A glutamate sits on a strand of the target, an Mth938-like domain-containing protein from Alphaproteobacteria, its acidic side chain surrounded by largely nonpolar neighbors. The binder designed against this site is a nanobody, numbered here sequentially along its chain. All structures are predicted, and every gain or loss in binding is a computer's estimate from those structures rather than a measurement.

Target sequence: MDVTPRISSDSKVIQAYKGGKFKVSGEDFSGGVMVFPTDVKPWSAAENINQLTEEDFAPILAAKDDFEVLLIGTGADFAFLDPKLKAFLQKNGITPELMNTGAACRTFNVLLSEGRKVCAAMLPA

Starting nanobody: QVQLQESGGGLVQAGGSLRLSCAASGRTPSLFRAGWFRQAPGTEREFVAAIYVIVGSTYYADSVKGRFTISIDKAKNTVYLQMNSLKPEDTAVYYCAAKVLSPDGKLSYYWGQGTQVTVSS

The predicted pose of the binder on its target:
Amino acid sequence: MDVTPRISSDSKVIQAYKGGKFKVSGEDFSGGVMVFPTDVKPWSAAENINQLTEEDFAPILAAKDDFEVLLIGTGADFAFLDPKLKAFLQKNGITPELMNTGAACRTFNVLLSEGRKVCAAMLPA
Amino acid sequence: QVQLQESGGGLVQAGGSLRLSCAASGRTPSLFRAGWFRQAPGTEREFVAAIYVIVGSTYYADSVKGRFTISIDKAKNTVYLQMNSLKPEDTAVYYCAAKVLSPDGKLSYYWGQGTQVTVSS
Repeated sequence: MDVTPRISSDSKVIQAYKGGKFKVSGEDFSGGVMVFPTDVKPWSAAENINQLTEEDFAPILAAKDDFEVLLIGTGADFAFLDPKLKAFLQKNGITPELMNTGAACRTFNVLLSEGRKVCAAMLPA
Repeated sequence: QVQLQESGGGLVQAGGSLRLSCAASGRTPSLFRAGWFRQAPGTEREFVAAIYVIVGSTYYADSVKGRFTISIDKAKNTVYLQMNSLKPEDTAVYYCAAKVLSPDGKLSYYWGQGTQVTVSS
């Protein structure tokens, strides 16, 4: 059992993601959440991916230099992002990786344990 | 530098099966996402299936769900597409695609050269 020594005390770890809630480094969030390498904030009031807009991504774009990979947790089940919204992100230098919210949480934690800088913007499962 | 090589295409009758393989080679390929796209003549390339290698999460286009299965052999860095219950509309060139996470944190995209699948009625 190897624990990566690269995880700093400031890093945000996703601990739970059930019942429309998240637990991130001991703190509870209801609804969507944006998890950055060392910060966590509520995200979008959207309940599903079709309700997202360009404005929901503004804080992520403002922080784009702080992470290498953007994960989008699409809720309980995988869903595609609106092609126009995906193109908007790509025009602004971000290519998102879409997966269901559970997979996004697990992928975030693995990448964090490998010393990578990752942002996860997640709809509740 | 990563190279992707597809194999396993060919001619098959409707209702038949094929298994495509995509071998990733290179100095130290760490696959992040691997998948399959297809393109029939006169159409745009369309998504078929993908796998996020880290956690094994898979997803499929609606047109192939329940008939196609994507998998990976991490030890061989080889991605497979098992195609069952093939239909004439599955006829296309199938392309392997991969995102590789480099040691410096960048995601790089790679495409194979494609393999033809032809499903006769």

That glutamate is Glu97. In the starting model, the binder's Arg33 and Lys99 form salt bridges with it, Phe32 rests against it, and Tyr52 hydrogen bonds to it and to the target's Leu98 backbone. In CDR2, Ile54 and Val55 lean on a target helix, while Tyr59 meets the target's Phe78. In CDR3, Leu101 and Ser102 engage the target's Arg116. Each swap below changes the binder, and each trial is built on and compared with the best design so far.

The first trial, p.Leu101Ile, is predicted to be severely damaging. Leucine lies against the target's Arg116, whereas the isoleucine variant cannot be placed reliably. Isoleucine branches closer to the backbone, which may suit this loop poorly. Leucine stays.

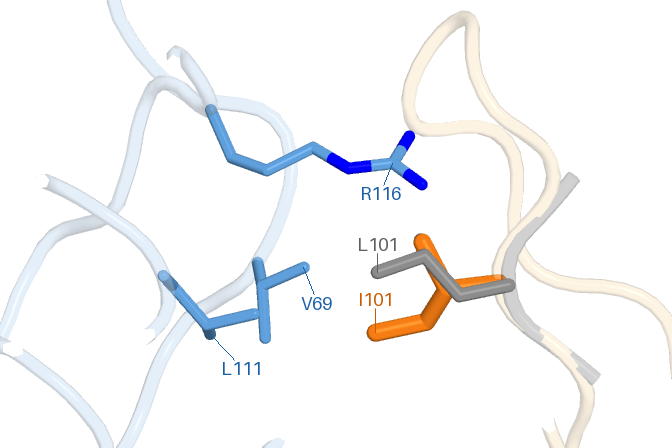
The p.Leu101Ile variant is laid onto the earlier pose near Val69, Leu111 and Arg116, with the old side chain gray, the new one orange and target residues blue. Throughout, dashed lines are the polar contacts of just the one model drawn; the text counts only contacts that most of the models share.

With p.Tyr52Arg, the design comes out far behind in the prediction, and no dependable complex emerges. Arginine might seem a natural partner for the target's Glu97, but tyrosine both makes hydrogen bonds and spreads its ring over Glu97, Leu98 and Met99. A flexible, charged chain probably cannot do both jobs, and tyrosine remains.

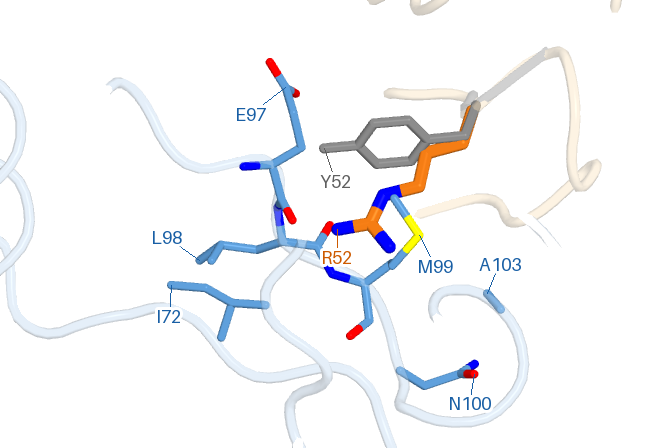
The p.Tyr52Arg variant is overlaid on the earlier pose beside the target's Glu97, Leu98 and Met99.

The combination of p.Val55Phe, p.Tyr59Gly, p.Lys99Tyr and p.Tyr109Ser is strongly disfavored by the calculation and is dropped. Beforehand, Val55 touches the target's Arg106, Tyr59 touches Phe78, and Lys99 pairs with Glu97, while Tyr109 has no lasting partner. Afterward, the binding position is uncertain. Removing the salt bridge is a plausible cause, but no single swap can be blamed.

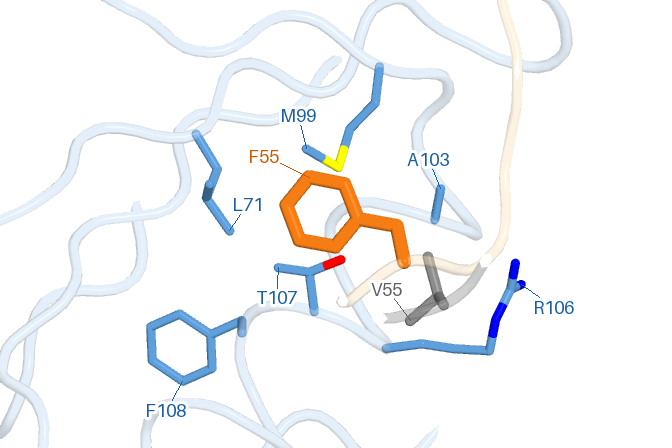
The p.Val55Phe swap is superimposed on the earlier pose near the target's Ala103, Arg106 and Thr107.

The swap p.Leu101Phe is predicted to stabilize the complex. The ring keeps leucine's contact with the target's Arg116 and also reaches Val69 and Leu111. Covering these nonpolar side chains apparently outweighs the loss of the hydrogen bond from the binder's Ser102 backbone to Arg116. Phe101 becomes part of the best design so far.

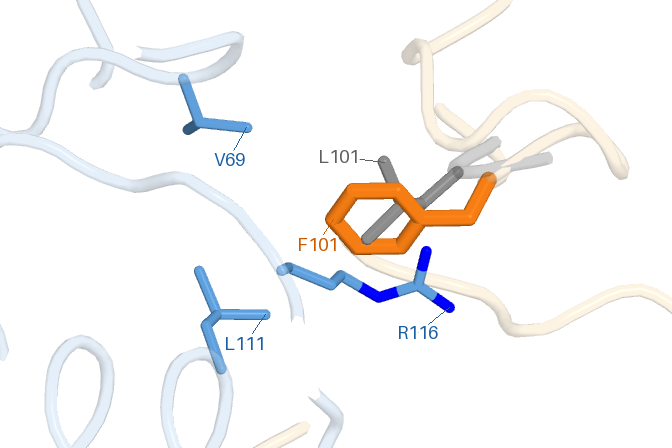
The p.Leu101Phe swap is shown with the target's Val69, Leu111 and Arg116.

Next, p.Phe101Tyr comes out behind in the prediction. Tyrosine still meets the target's Leu111 and Arg116 but loses Val69. Its hydroxyl may be awkward here, since a polar group gives up water on burial and needs a partner in return. Phenylalanine is retained.

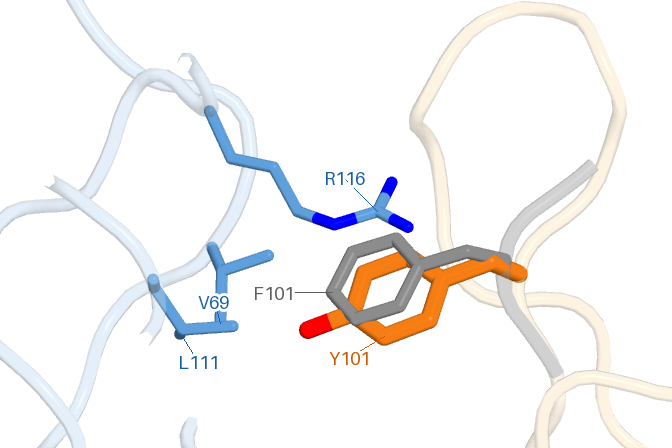
The p.Phe101Tyr swap appears among the target's Val69, Leu111 and Arg116.

Elsewhere in CDR3, p.Pro103Asn is predicted to be tolerated, with no clear change. Neither residue keeps in contact with the target, and the loop does not seem to depend on proline's rigidity. With nothing gained, the swap is not adopted.

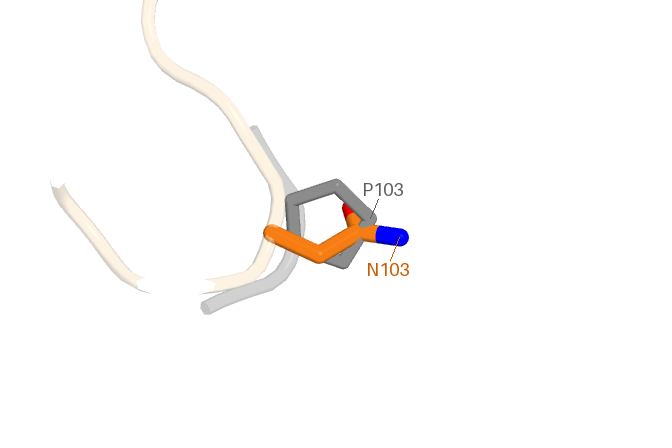
The p.Pro103Asn swap is shown with no target residue near enough to draw.

The calculation is about indifferent to p.Tyr59Ala. In the best design so far, Tyr59 touches the target's Phe78 and Met99 and hydrogen bonds to the Asn100 backbone. Alanine keeps only Phe78, and the binder's Arg33 also loses its salt bridge to Glu97. The missing interactions evidently add little on balance, though tyrosine stays.

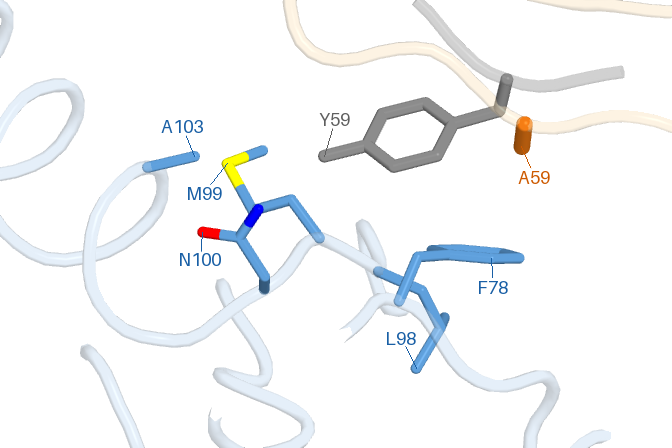
The p.Tyr59Ala swap is drawn beside the target's Phe78, Met99 and Asn100.

In CDR1, p.Arg33Lys is predicted to destabilize the complex greatly. Arginine pairs with the target's Glu97, while the lysine variant yields no trustworthy arrangement despite carrying the same charge. The contacts do not explain this, particularly as the previous trial lost that salt bridge at no evident cost. Arginine is kept.

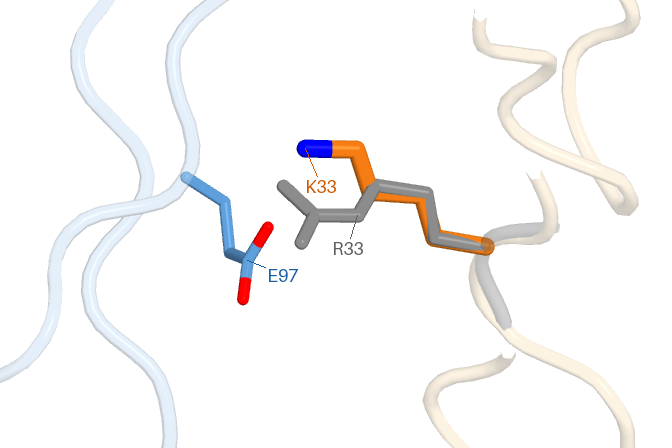
The p.Arg33Lys variant is placed on the earlier pose next to the target's Glu97.

Together, p.Phe32Met, p.Tyr52Gly, p.Phe101Leu and p.Gly105Asp are predicted to be highly damaging, leaving no credible model of the complex. They remove the rings that cover the target's Glu97 and Thr107, its Leu98 and Met99, and its Val69 and Leu111. They also put an acid where glycine grazes the target's Glu68. Any of these could contribute, and none is carried forward.

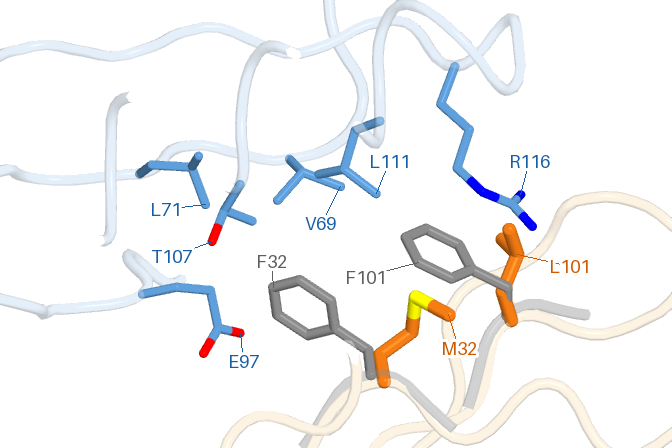
The p.Phe32Met and p.Phe101Leu swaps are laid over the earlier pose near the target's Val69, Glu97, Thr107, Leu111 and Arg116.

The set p.Ser57Phe, p.Ser102Gly, p.Asp104Ser and p.Lys106His comes out far ahead in the prediction. Where Ser57 only brushes the target's Ala103, phenylalanine nestles against Phe78, Met99, Asn100 and Ala103. His106 gains contact with the target's Glu68, Ser104 removes a negative charge near that same acid, and position 102 still has no steady partner. The binder's Tyr59 trades Met99 for Phe80, and its Leu107 leaves Val69. The new nonpolar packing is an attractive explanation, but the credit belongs to the set, and all four swaps are kept.

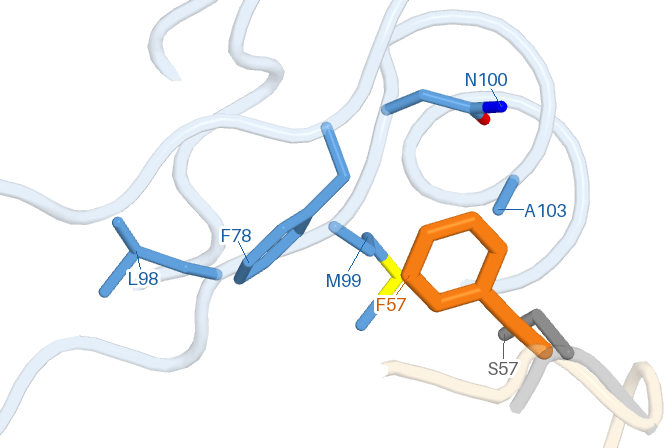
The p.Ser57Phe swap is shown with the target's Phe78, Met99, Asn100 and Ala103.

The swap p.Leu107Met is disfavored by the calculation. Leucine now rests on the target's Glu97, whereas methionine meets Val69 instead, and the binder's His106 loses Glu68. The longer, more flexible chain may unsettle this stretch of CDR3, so leucine stays.

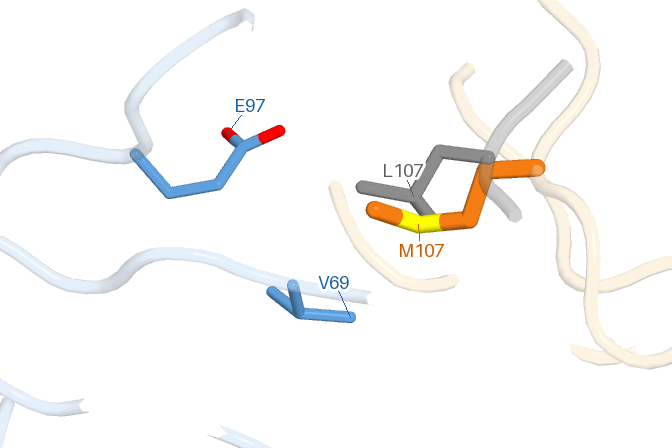
The p.Leu107Met swap appears with the target's Val69 and Glu97.

Returning to leucine with p.Phe101Leu is predicted to destabilize the complex. The smaller side chain holds the target's Val69 and Arg116 but misses Leu111, and the binder's His106 and Leu107 lose their contacts. A backbone hydrogen bond from Gly102 to Arg116 appears, and Val55 gains the target's Thr107, yet these do not seem to compensate. Phe101 remains.

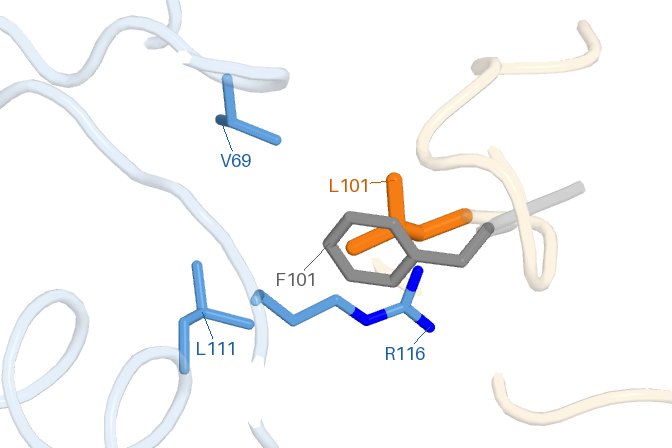
The p.Phe101Leu swap is drawn against the target's Val69, Leu111 and Arg116.

A variant carrying p.Tyr52Ile, p.Phe57Arg, p.Ser104His and p.His106Tyr comes out behind in the prediction and is set aside. Ile52 keeps the target's Met99 but lacks tyrosine's hydrogen bonds. Arg57 hydrogen bonds to Asn100 and touches Ala103, while giving up Phe78 and Met99. Positions 104 and 106 meet Glu68 much as before. Despite some gains elsewhere, including a hydrogen bond from the binder's Arg33 to the Leu98 backbone, losing the CDR2 rings is the likeliest cost.

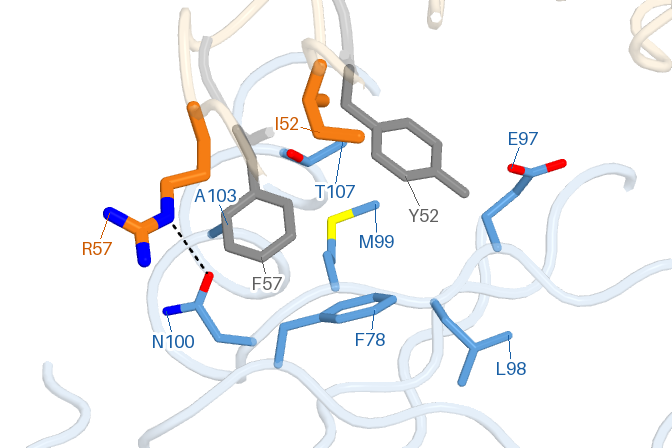
The p.Phe57Arg and p.Tyr52Ile swaps are shown near the target's Phe78, Glu97, Leu98, Met99, Asn100 and Ala103.

Tried on the current design, p.Phe101Tyr is strongly disfavored by the calculation. Phenylalanine spans the target's Val69, Leu111 and Arg116, but with tyrosine the nanobody has no convincing placement. The direction matches the earlier result, again suggesting an unwelcome hydroxyl, though the contacts leave the larger penalty unexplained. Phenylalanine stays.

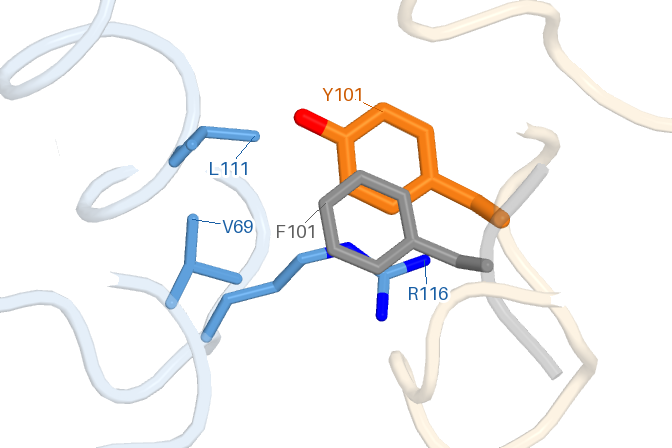
The p.Phe101Tyr variant is overlaid on the earlier pose by the target's Val69, Leu111 and Arg116.

The swap p.Arg33Gly is predicted to be advantageous. By now arginine only skims the target's Glu97, and glycine makes no steady contact. The gains lie elsewhere: the binder's Tyr109 hydrogen bonds to Glu97 and rests on Thr95, and Ile54 reaches Thr107, although Tyr52 no longer packs against Leu98. Removing a long side chain, which the lysine swap did not do, may let neighbors settle closer. Gly33 joins the best design so far.

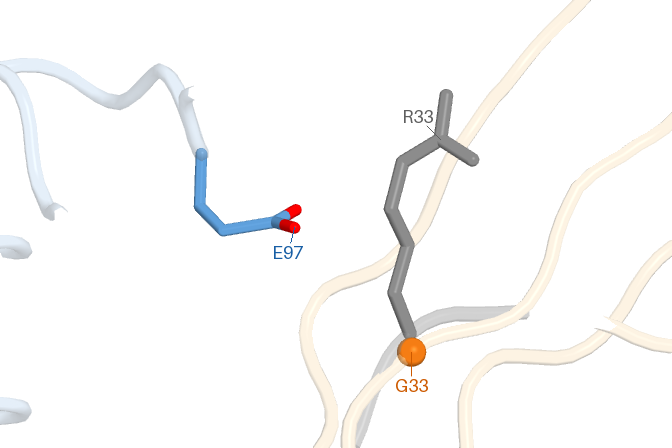
The p.Arg33Gly swap is shown beside the target's Glu97.

With p.Phe57Lys, the prediction puts the design behind. Of the ring's target partners, lysine keeps Ala103 and loses Phe78, Met99 and Asn100. The binder's Phe32 and Tyr59 pick up Met99, and Tyr59 hydrogen bonds to the Asn100 backbone, but contacts with Leu111 and Phe80 also slip. A slender, charged chain seems a poor cover for this patch, and Phe57 is retained.

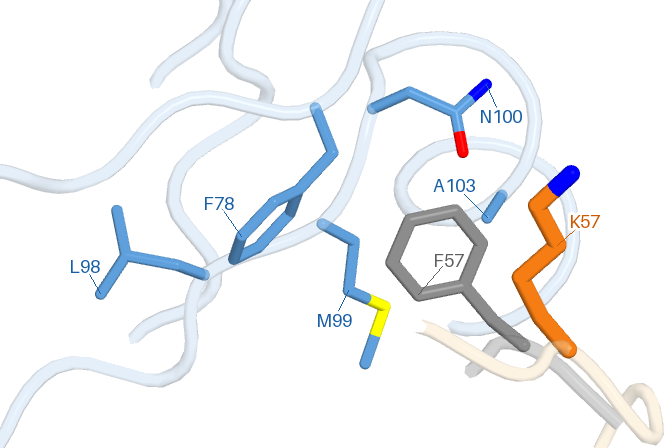
The p.Phe57Lys swap appears with the target's Phe78, Met99, Asn100 and Ala103.

Combining p.Tyr52Glu, p.Gly105Pro, p.Leu107Tyr and p.Tyr109Arg is predicted to destabilize the complex severely. Glu52 replaces tyrosine's hydrogen bonds with a negative charge close to the target's Glu97. Tyr107 hydrogen bonds to Glu97 and the Thr95 backbone, but Arg109 abandons those residues, and Pro105 merely grazes Glu68. The binder's Phe32 and Val55 also lose contacts with the helix. Charge repulsion is a likely contributor, though it is not tested alone, and the set is discarded.

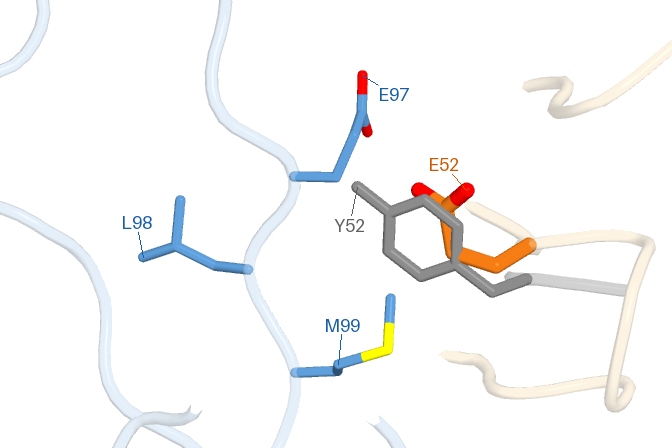
The p.Tyr52Glu swap is drawn with the target's Glu97, Leu98 and Met99.

The best design overall carries p.Arg33Gly, p.Ser57Phe, p.Leu101Phe, p.Ser102Gly, p.Asp104Ser and p.Lys106His. It comes out far ahead of the starting nanobody in the prediction, and its interface is modelled with confidence.

Final nanobody: QVQLQESGGGLVQAGGSLRLSCAASGRTPSLFGAGWFRQAPGTEREFVAAIYVIVGFTYYADSVKGRFTISIDKAKNTVYLQMNSLKPEDTAVYYCAAKVFGPSGHLSYYWGQGTQVTVSS

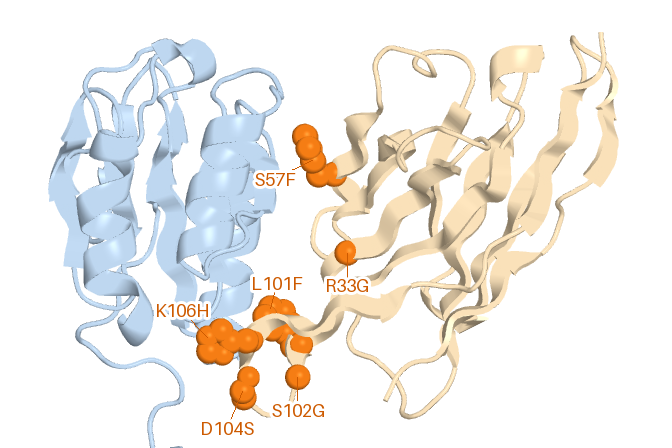
The whole final complex shows the target in pale blue, the binder in pale orange, and side chains that differ from the start as orange spheres.

For this target, the predictions favor surrounding Glu97 with a salt bridge from the binder's Lys99, hydrogen bonds from Tyr52 and Tyr109, and packing from Phe32 and Leu107. On either side they favor phenylalanine: at binder position 101 over the target's Val69, Leu111 and Arg116, and at position 57 over its Phe78, Met99 and Ala103. Nonpolar Ile54 and Val55 cover the helix, and Phe47 meets the target's Phe80. Glycine is preferred at binder position 33, while positions 59 and 103 accept the substitutions tried. The predictions argue against isoleucine, leucine or tyrosine at 101, lysine at 33, methionine at 107, and a positive charge at 57. Every variant lacking Tyr52 also falls behind, although only arginine is tested there alone.